# Reading nanobody mutations at the ACB domain of ACBD5

The target is the ACB domain of mouse acyl-CoA-binding domain-containing protein 5. Its site spans helices and neighbouring loops, mixing hydrophobic side chains with polar and charged ones.

Target sequence: YETRFEAAVKVIQSLPKNGSFQPTNEMMLKFYSFYKQATEGPCKLSRPGFWDPIGRYKWDAWSSLGDMTKEEAMIAYVEEMKKIIETMPM

Starting nanobody (VHH) sequence: EVQLVESGGGLVQPGGSLTLSCAASGFTLSGLLVAWYRQAPGKKRELVAGIDPDGETFYMDSVKGRFTISRDNAKNSVYLQMNSLRAEDTAVYYCAALKDVMKSDLYWGQGTLVTVSS

All structures and binding effects here are computed predictions, not experimental measurements. Residues are numbered sequentially along each chain, without an antibody numbering scheme.

At the start, the binder's CDR3 loop lies against target N25, M28, L29, Y32, I54, Y57 and K58. CDR1 and CDR2 meet target P53 and Y57, while framework residues cover target F50, W51 and P53. Each mutant is made from the best binder so far, called the template, and compared with it.

1. Does changing V to F at position 101 and S to W at position 104 weaken or strengthen binding? It is predicted to weaken it. In the template's CDR3, V101 rests against target N25 and L29, and S104 against target I54. The mutant cannot be placed reliably. Two large rings may crowd this region, but neither mutation can be blamed alone.

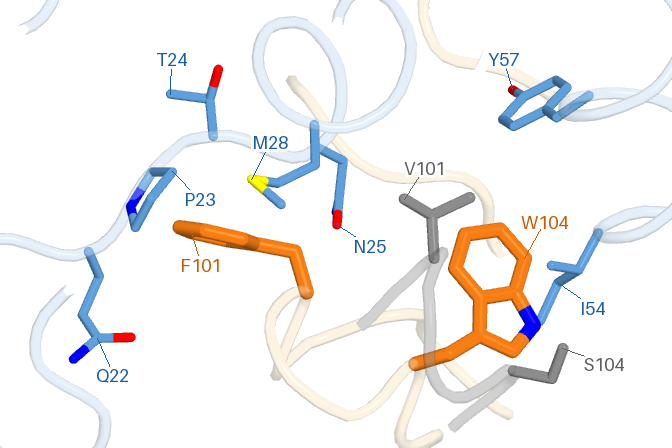
V to F at position 101 and S to W at position 104, laid onto the template's pose near target N25, M28 and I54, with old side chains gray, new ones orange and target residues blue. In every panel, a dashed line is a polar contact in that particular model; the text counts only contacts that most of the models share.

2. Could L to F at position 98, D to E at position 100 and L to Y at position 106 boost binding? No, they are predicted to reduce it. Binder L98 sits among target N25, I54 and Y57, while D100 grazes target N25 and L106 leans on target I54. No dependable pose emerges, so a poor fit for the ring at 98 is only one possibility.

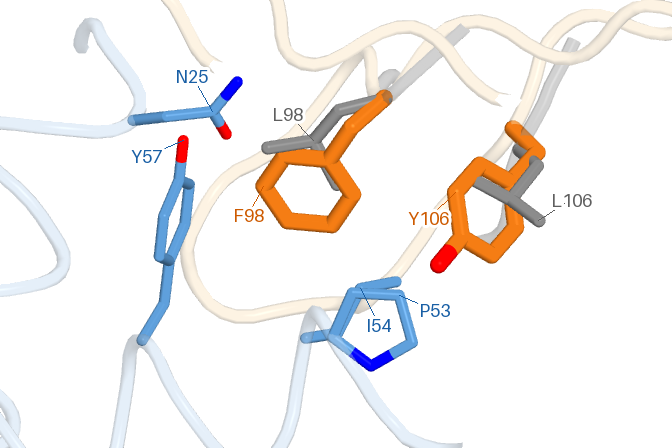
L to F at position 98 and L to Y at position 106, laid onto the template's pose near target N25, I54 and Y57.

3. What happens to complex formation with L to R at position 98, D to G at position 100 and D to N at position 105? It is predicted to be disfavoured. The two binder aspartates only brush the target, whereas L98 packs against it. The new contacts are uncertain, but arginine would bring a charge to a largely hydrophobic spot, and glycine may loosen CDR3.

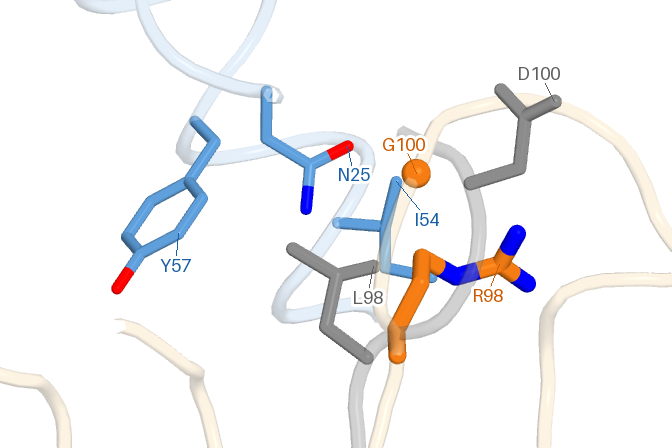
L to R at position 98 and D to G at position 100, laid onto the template's pose near target N25, I54 and Y57.

4. Is a mutant with L to Q at position 98 and D to S at position 100 worth making for tighter binding? No, it is expected to bind worse. Its placement is unresolved. Glutamine is near leucine in size but polar, so lost hydrophobic packing against target I54 and Y57 is a plausible cause, although the serine may contribute.

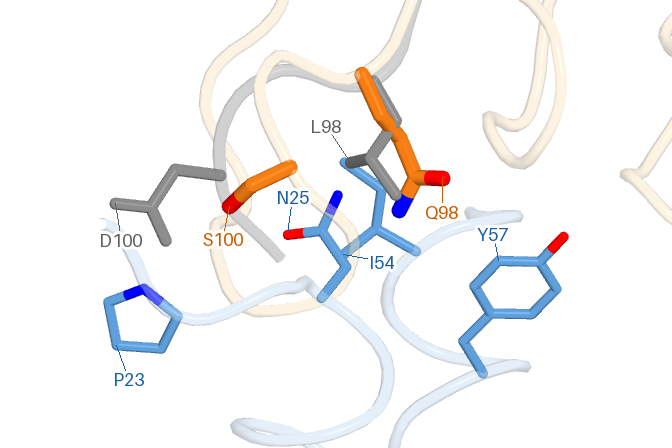
L to Q at position 98 and D to S at position 100, laid onto the template's pose near target P23, N25, I54 and Y57.

5. Is there a binding penalty or a bonus from S to N at position 104? A bonus is predicted. This CDR3 residue keeps its contact with target I54 and adds a hydrogen bond to target K58, perhaps because the amide reaches farther than serine's hydroxyl. Binder L33 also gains packing with target I54, and binder V101 with target Y57 and K58. This mutant becomes the template.

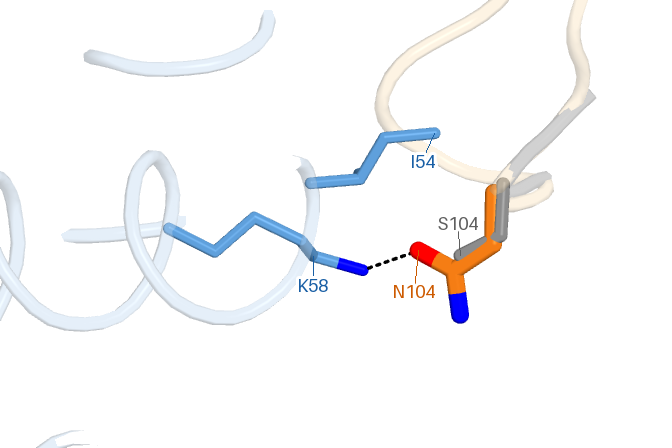
S to N at position 104, beside target I54 and K58.

6. Is E to N at position 56 worth pursuing? Not for binding, which is predicted to stay about the same. Neither side chain at this CDR2 position keeps a contact with the target, which probably explains why removing the charge matters little. The template retains E56.

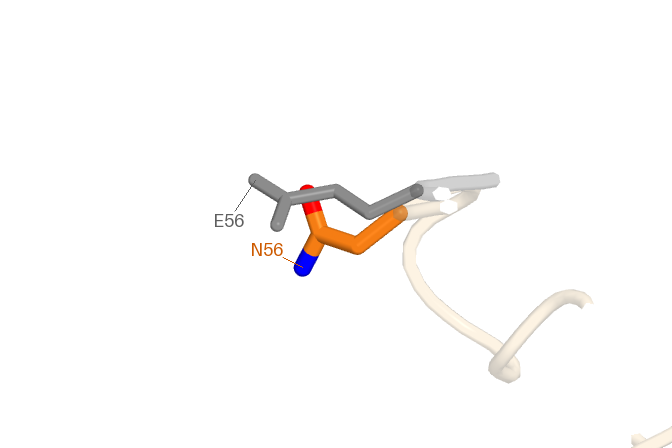
E to N at position 56, with no target residue close enough to draw.

7. Does a mutant with D to T at position 100 and M to V at position 102 bind more strongly or more poorly? Far more poorly, by prediction. Binder D100 only skims target N25, but M102 lies against target M28 and Y32. Short, branched valine may fail to reach that surface. With two mutations and no trustworthy pose, this remains an inference.

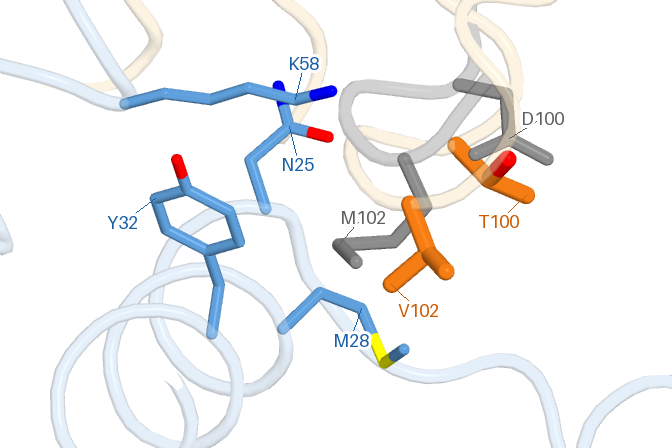
M to V at position 102 and D to T at position 100, with target N25, M28, Y32 and K58.

8. Could D to L at position 100, V to T at position 101 and L to Y at position 106 improve binding? No, a large loss is predicted. Template V101 nestles against target N25, Y57 and K58, with backbone hydrogen bonds to N25 and K58. Threonine has a similar shape but brings a hydroxyl that may be costly to bury. The mutant's contacts cannot be resolved, leaving the cause open.

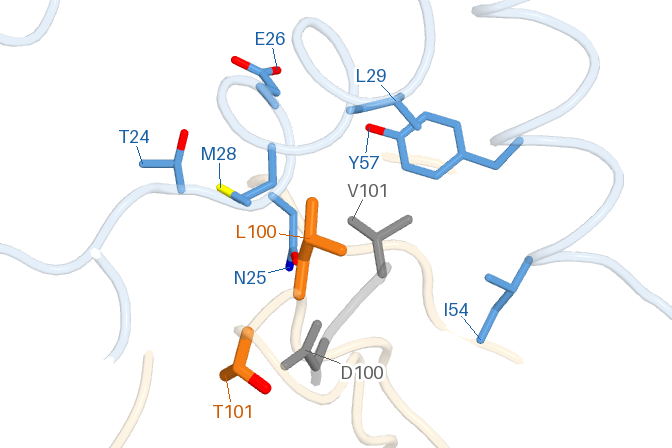
V to T at position 101 and D to L at position 100, laid onto the template's pose near target N25, M28, L29 and Y57.

9. How does D to R at position 52 affect complex formation? It is predicted to favour it. The CDR2 aspartate has no lasting contact, whereas arginine lies against target Y57 and forms a salt bridge with target D60. These gains appear to outweigh the like charge of nearby target R47. Binder L33 moves from target P53 and I54 to Y57, binder L98 gains a backbone hydrogen bond to target N25, and binder L47 leaves target W51. R52 joins the template.

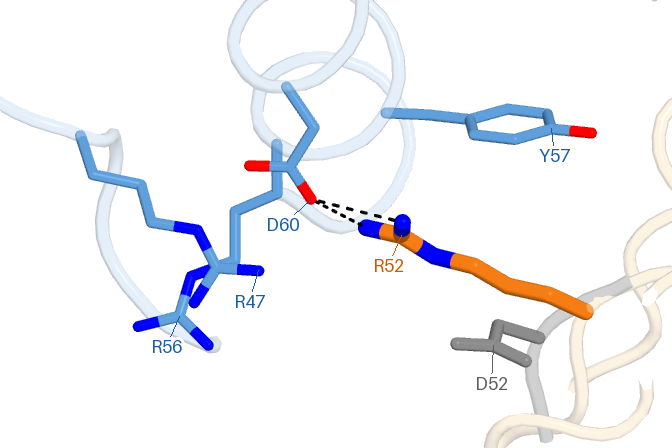
D to R at position 52, with target R47, R56, Y57 and D60.

10. Is R to Y at position 52 worth making for tighter binding? No, the modelled binding is weaker. Tyrosine still meets target Y57, and it both touches target P53 and hydrogen-bonds to its backbone. However, the salt bridge to target D60 disappears, as does the bond from binder L98 to target N25. Extra packing seems unable to replace the charge pairing.

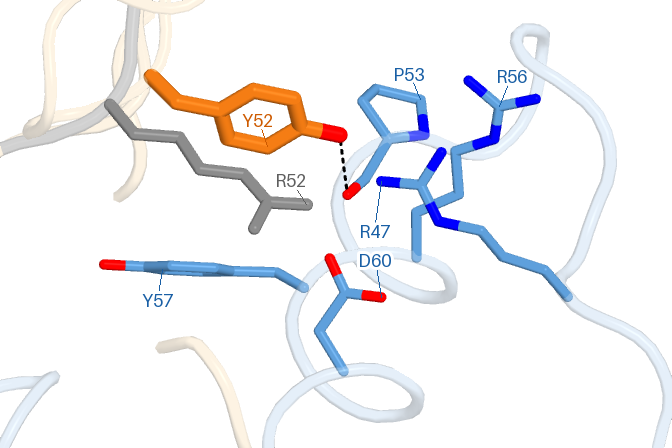
R to Y at position 52, with target R47, P53, Y57 and D60.

11. Do E to N at position 56 and Y to I at position 59 bring a binding penalty or a bonus? The prediction is a bonus, and both enter the template. Position 56 remains out of contact, and isoleucine at 59 only grazes target F50, as tyrosine does. Since N56 alone changes little in an earlier template, I59 is the likelier contributor, but the contacts do not explain the gain.

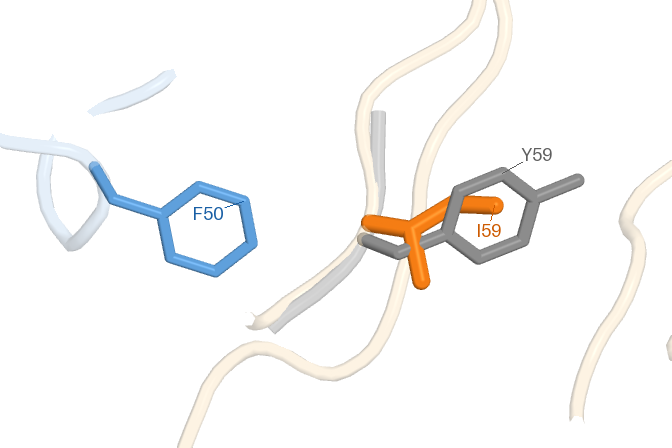
Y to I at position 59, beside target F50.

12. Is N to S at position 104 worth pursuing? Not for binding, which is computed to be about level. Both side chains rest on target I54. In this template N104 lacks its earlier hydrogen bond to target K58, which may be why serine now does about as well. N104 stays, though its value seems to depend on its surroundings.

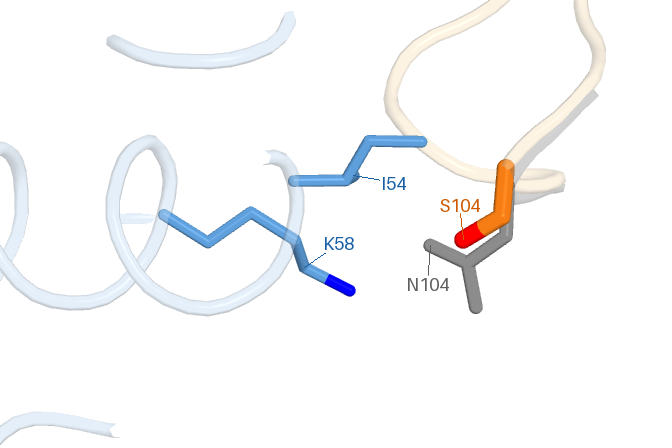
N to S at position 104, beside target I54 and K58.

13. Do L to I at position 32, L to T at position 98 and N to L at position 104 weaken or strengthen binding? They are predicted to weaken it greatly. Binder L32 hardly reaches target N25, and N104 touches target I54. The mutant has no reliable placement, but small, polar threonine may poorly replace L98 against target N25, I54 and Y57. That fits the other losses involving position 98, though none isolates it.

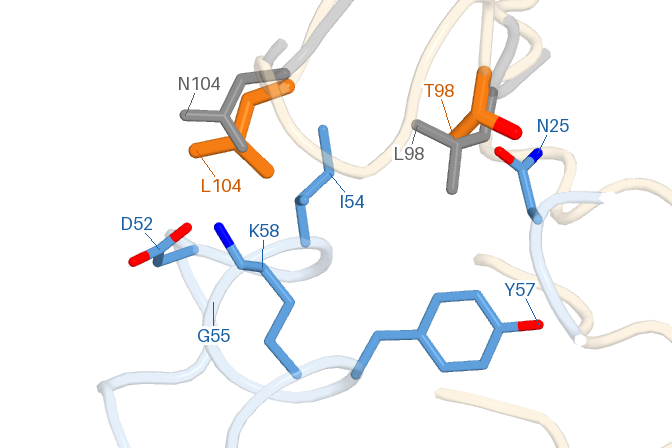
L to T at position 98 and N to L at position 104, laid onto the template's pose near target N25, I54, Y57 and K58.

14. Could F to E at position 58 boost binding? No, a reduction is predicted. The CDR2 phenylalanine covers target F50 and P53. Glutamate keeps the first contact, loses the second and forms salt bridges with target R47 and R56. Those bridges may not repay the lost ring packing and the cost of stripping water from a charge.

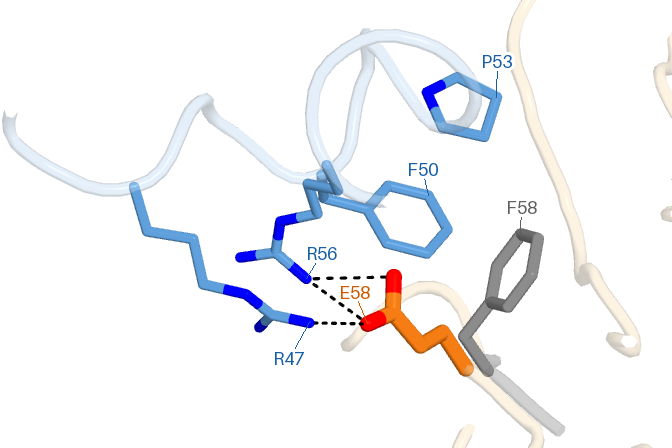
F to E at position 58, with target R47, F50, P53 and R56.

15. What do L to V at position 33 and V to W at position 101 do to complex formation? They are predicted to disfavour it. Binder V33 adds target P53 and I54 to its Y57 contact, and W101 newly reaches target M28 and Y32. Yet the binder shifts, and despite new hydrogen bonds elsewhere, its L98 loses hold of target N25 and Y57. The bulky tryptophan may win contacts at its neighbours' expense, though V33 could share responsibility.

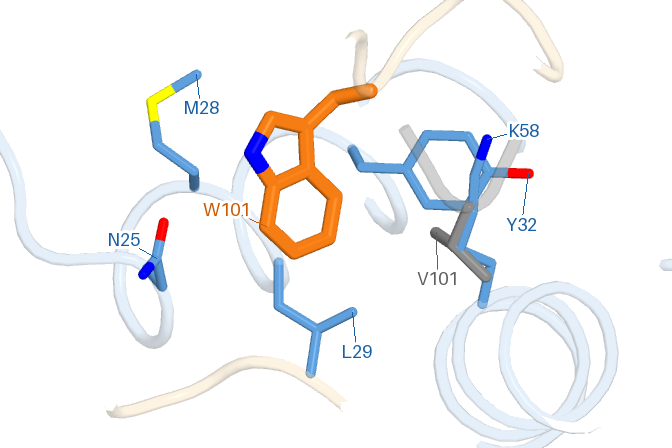
V to W at position 101, with the old binder laid onto the new pose near target N25, M28, L29, Y32 and K58.

16. Is R to D at position 52 worth making for tighter binding? No, it is expected to bind far worse. Aspartate scarcely reaches target Y57 and cannot pair with target D60, whose negative charge it shares. Binder L33 regains target P53 and I54, apparently without making up the loss. The result supports a long, positive side chain here.

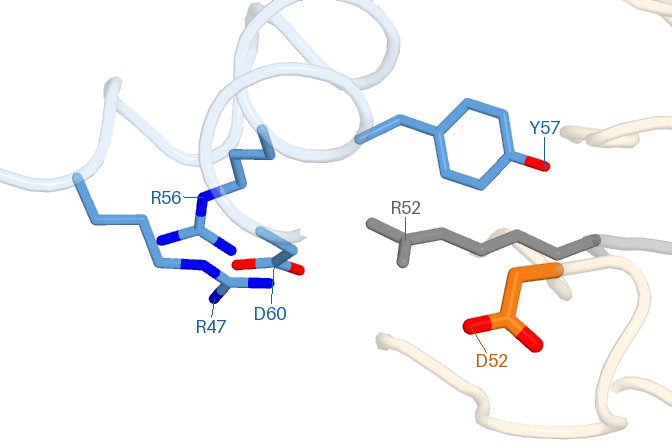
R to D at position 52, with target R47, R56, Y57 and D60.

17. Is there a penalty or a bonus from R to D at position 52, N to G at position 104 and D to E at position 105? A large binding penalty is predicted. Position 52 loses target Y57 and D60, glycine gives up most of the contact with target I54, and position 105 remains unengaged. Losing R52 is similarly damaging alone, so it could account for the result.

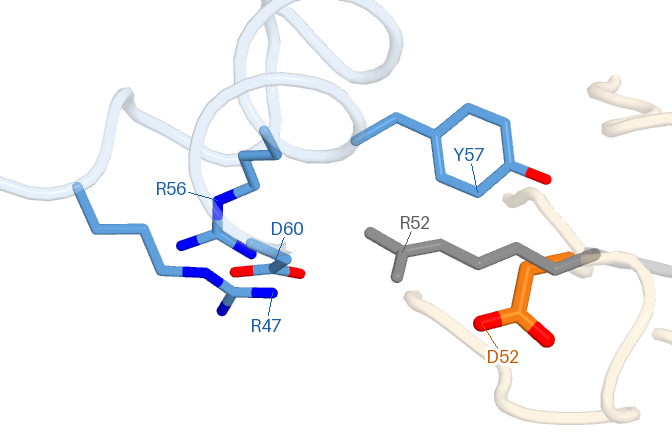
R to D at position 52 in this triple mutant, with target R47, R56, Y57 and D60.

18. Is a mutant with P to A at position 53, D to E at position 105 and L to Y at position 106 worth pursuing? Yes, it is predicted to bind better, and it becomes the template. Binder A53, like the proline, only brushes target E26 and Y57, and E105 makes no steady contact. Y106 takes over leucine's packing against target I54, while binder V101 trades target N25 packing for M28. A broader ring or a freer CDR2 may help, but the contacts single out neither.

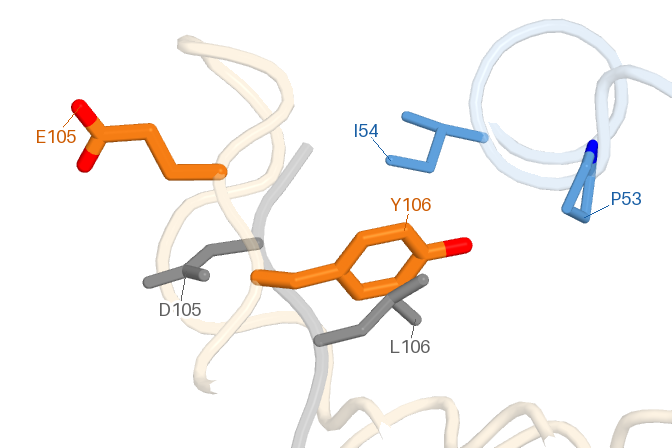
L to Y at position 106 and D to E at position 105, with target P53 and I54.

19. Does a mutant with L to N at position 32, L to D at position 33 and D to E at position 54 bind more strongly or more poorly? It is predicted to bind far more poorly. Binder N32 loses leucine's packing with target N25, although D33 hydrogen-bonds to target Y57 and E54 escapes the like charge of target E26. The pose shifts, breaking backbone hydrogen bonds from binder T28 to target Q22 and from binder G31 and L98 to target N25. Making both CDR1 leucines polar may unseat the loop.

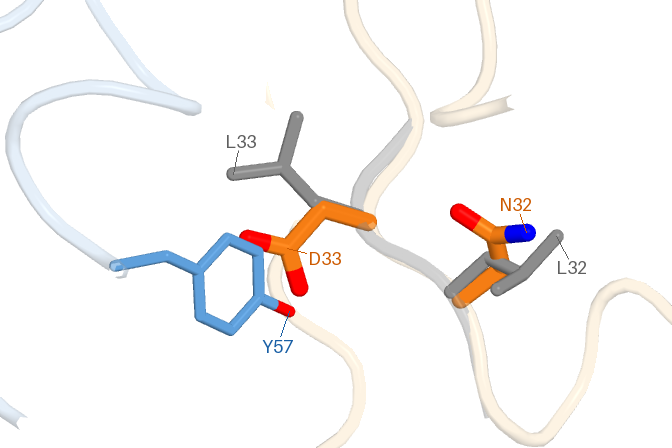
L to D at position 33 and L to N at position 32, with the old binder laid onto the new pose near target Y57.

The best design overall is mutant 18. It carries R52, A53, N56, I59, N104, E105 and Y106, has a confidently modelled interface, and is predicted to bind far better than the start.

Final sequence: EVQLVESGGGLVQPGGSLTLSCAASGFTLSGLLVAWYRQAPGKKRELVAGIRADGNTFIMDSVKGRFTISRDNAKNSVYLQMNSLRAEDTAVYYCAALKDVMKNEYYWGQGTLVTVSS

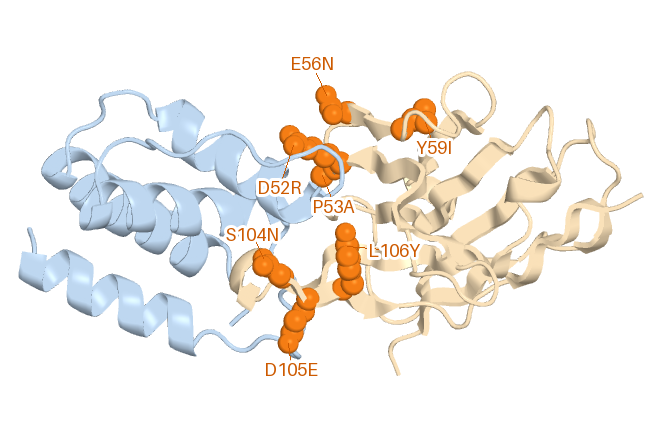
The final complex, with the target pale blue, the binder pale orange and side chains that differ from the start as orange spheres.

What does this target want from a binder? The predictions favour a hydrophobic CDR3, with L98 against target N25, I54 and Y57, compact V101 against target M28, L29 and K58, and long, flexible M102 against target M28, F31 and Y32. Support for these choices comes from combined mutations. Binder N104 and Y106 cover target I54, although serine can serve at 104.

The clearest preferences lie in CDR2: arginine at 52, to pack against target Y57 and pair with D60, and phenylalanine over glutamate at 58, beside target P53. In CDR1, leucines at 32 and 33 meet target N25 and Y57, while framework L47 and M60 cover target F50, W51 and P53.

The predictions discourage acidic residues at 52 and 58 and, less directly, polar replacements for the contacting leucines, large rings at 101 and a short side chain at 102. They favour keeping the backbone hydrogen bonds around target N25 over adding contacts that shift the binder.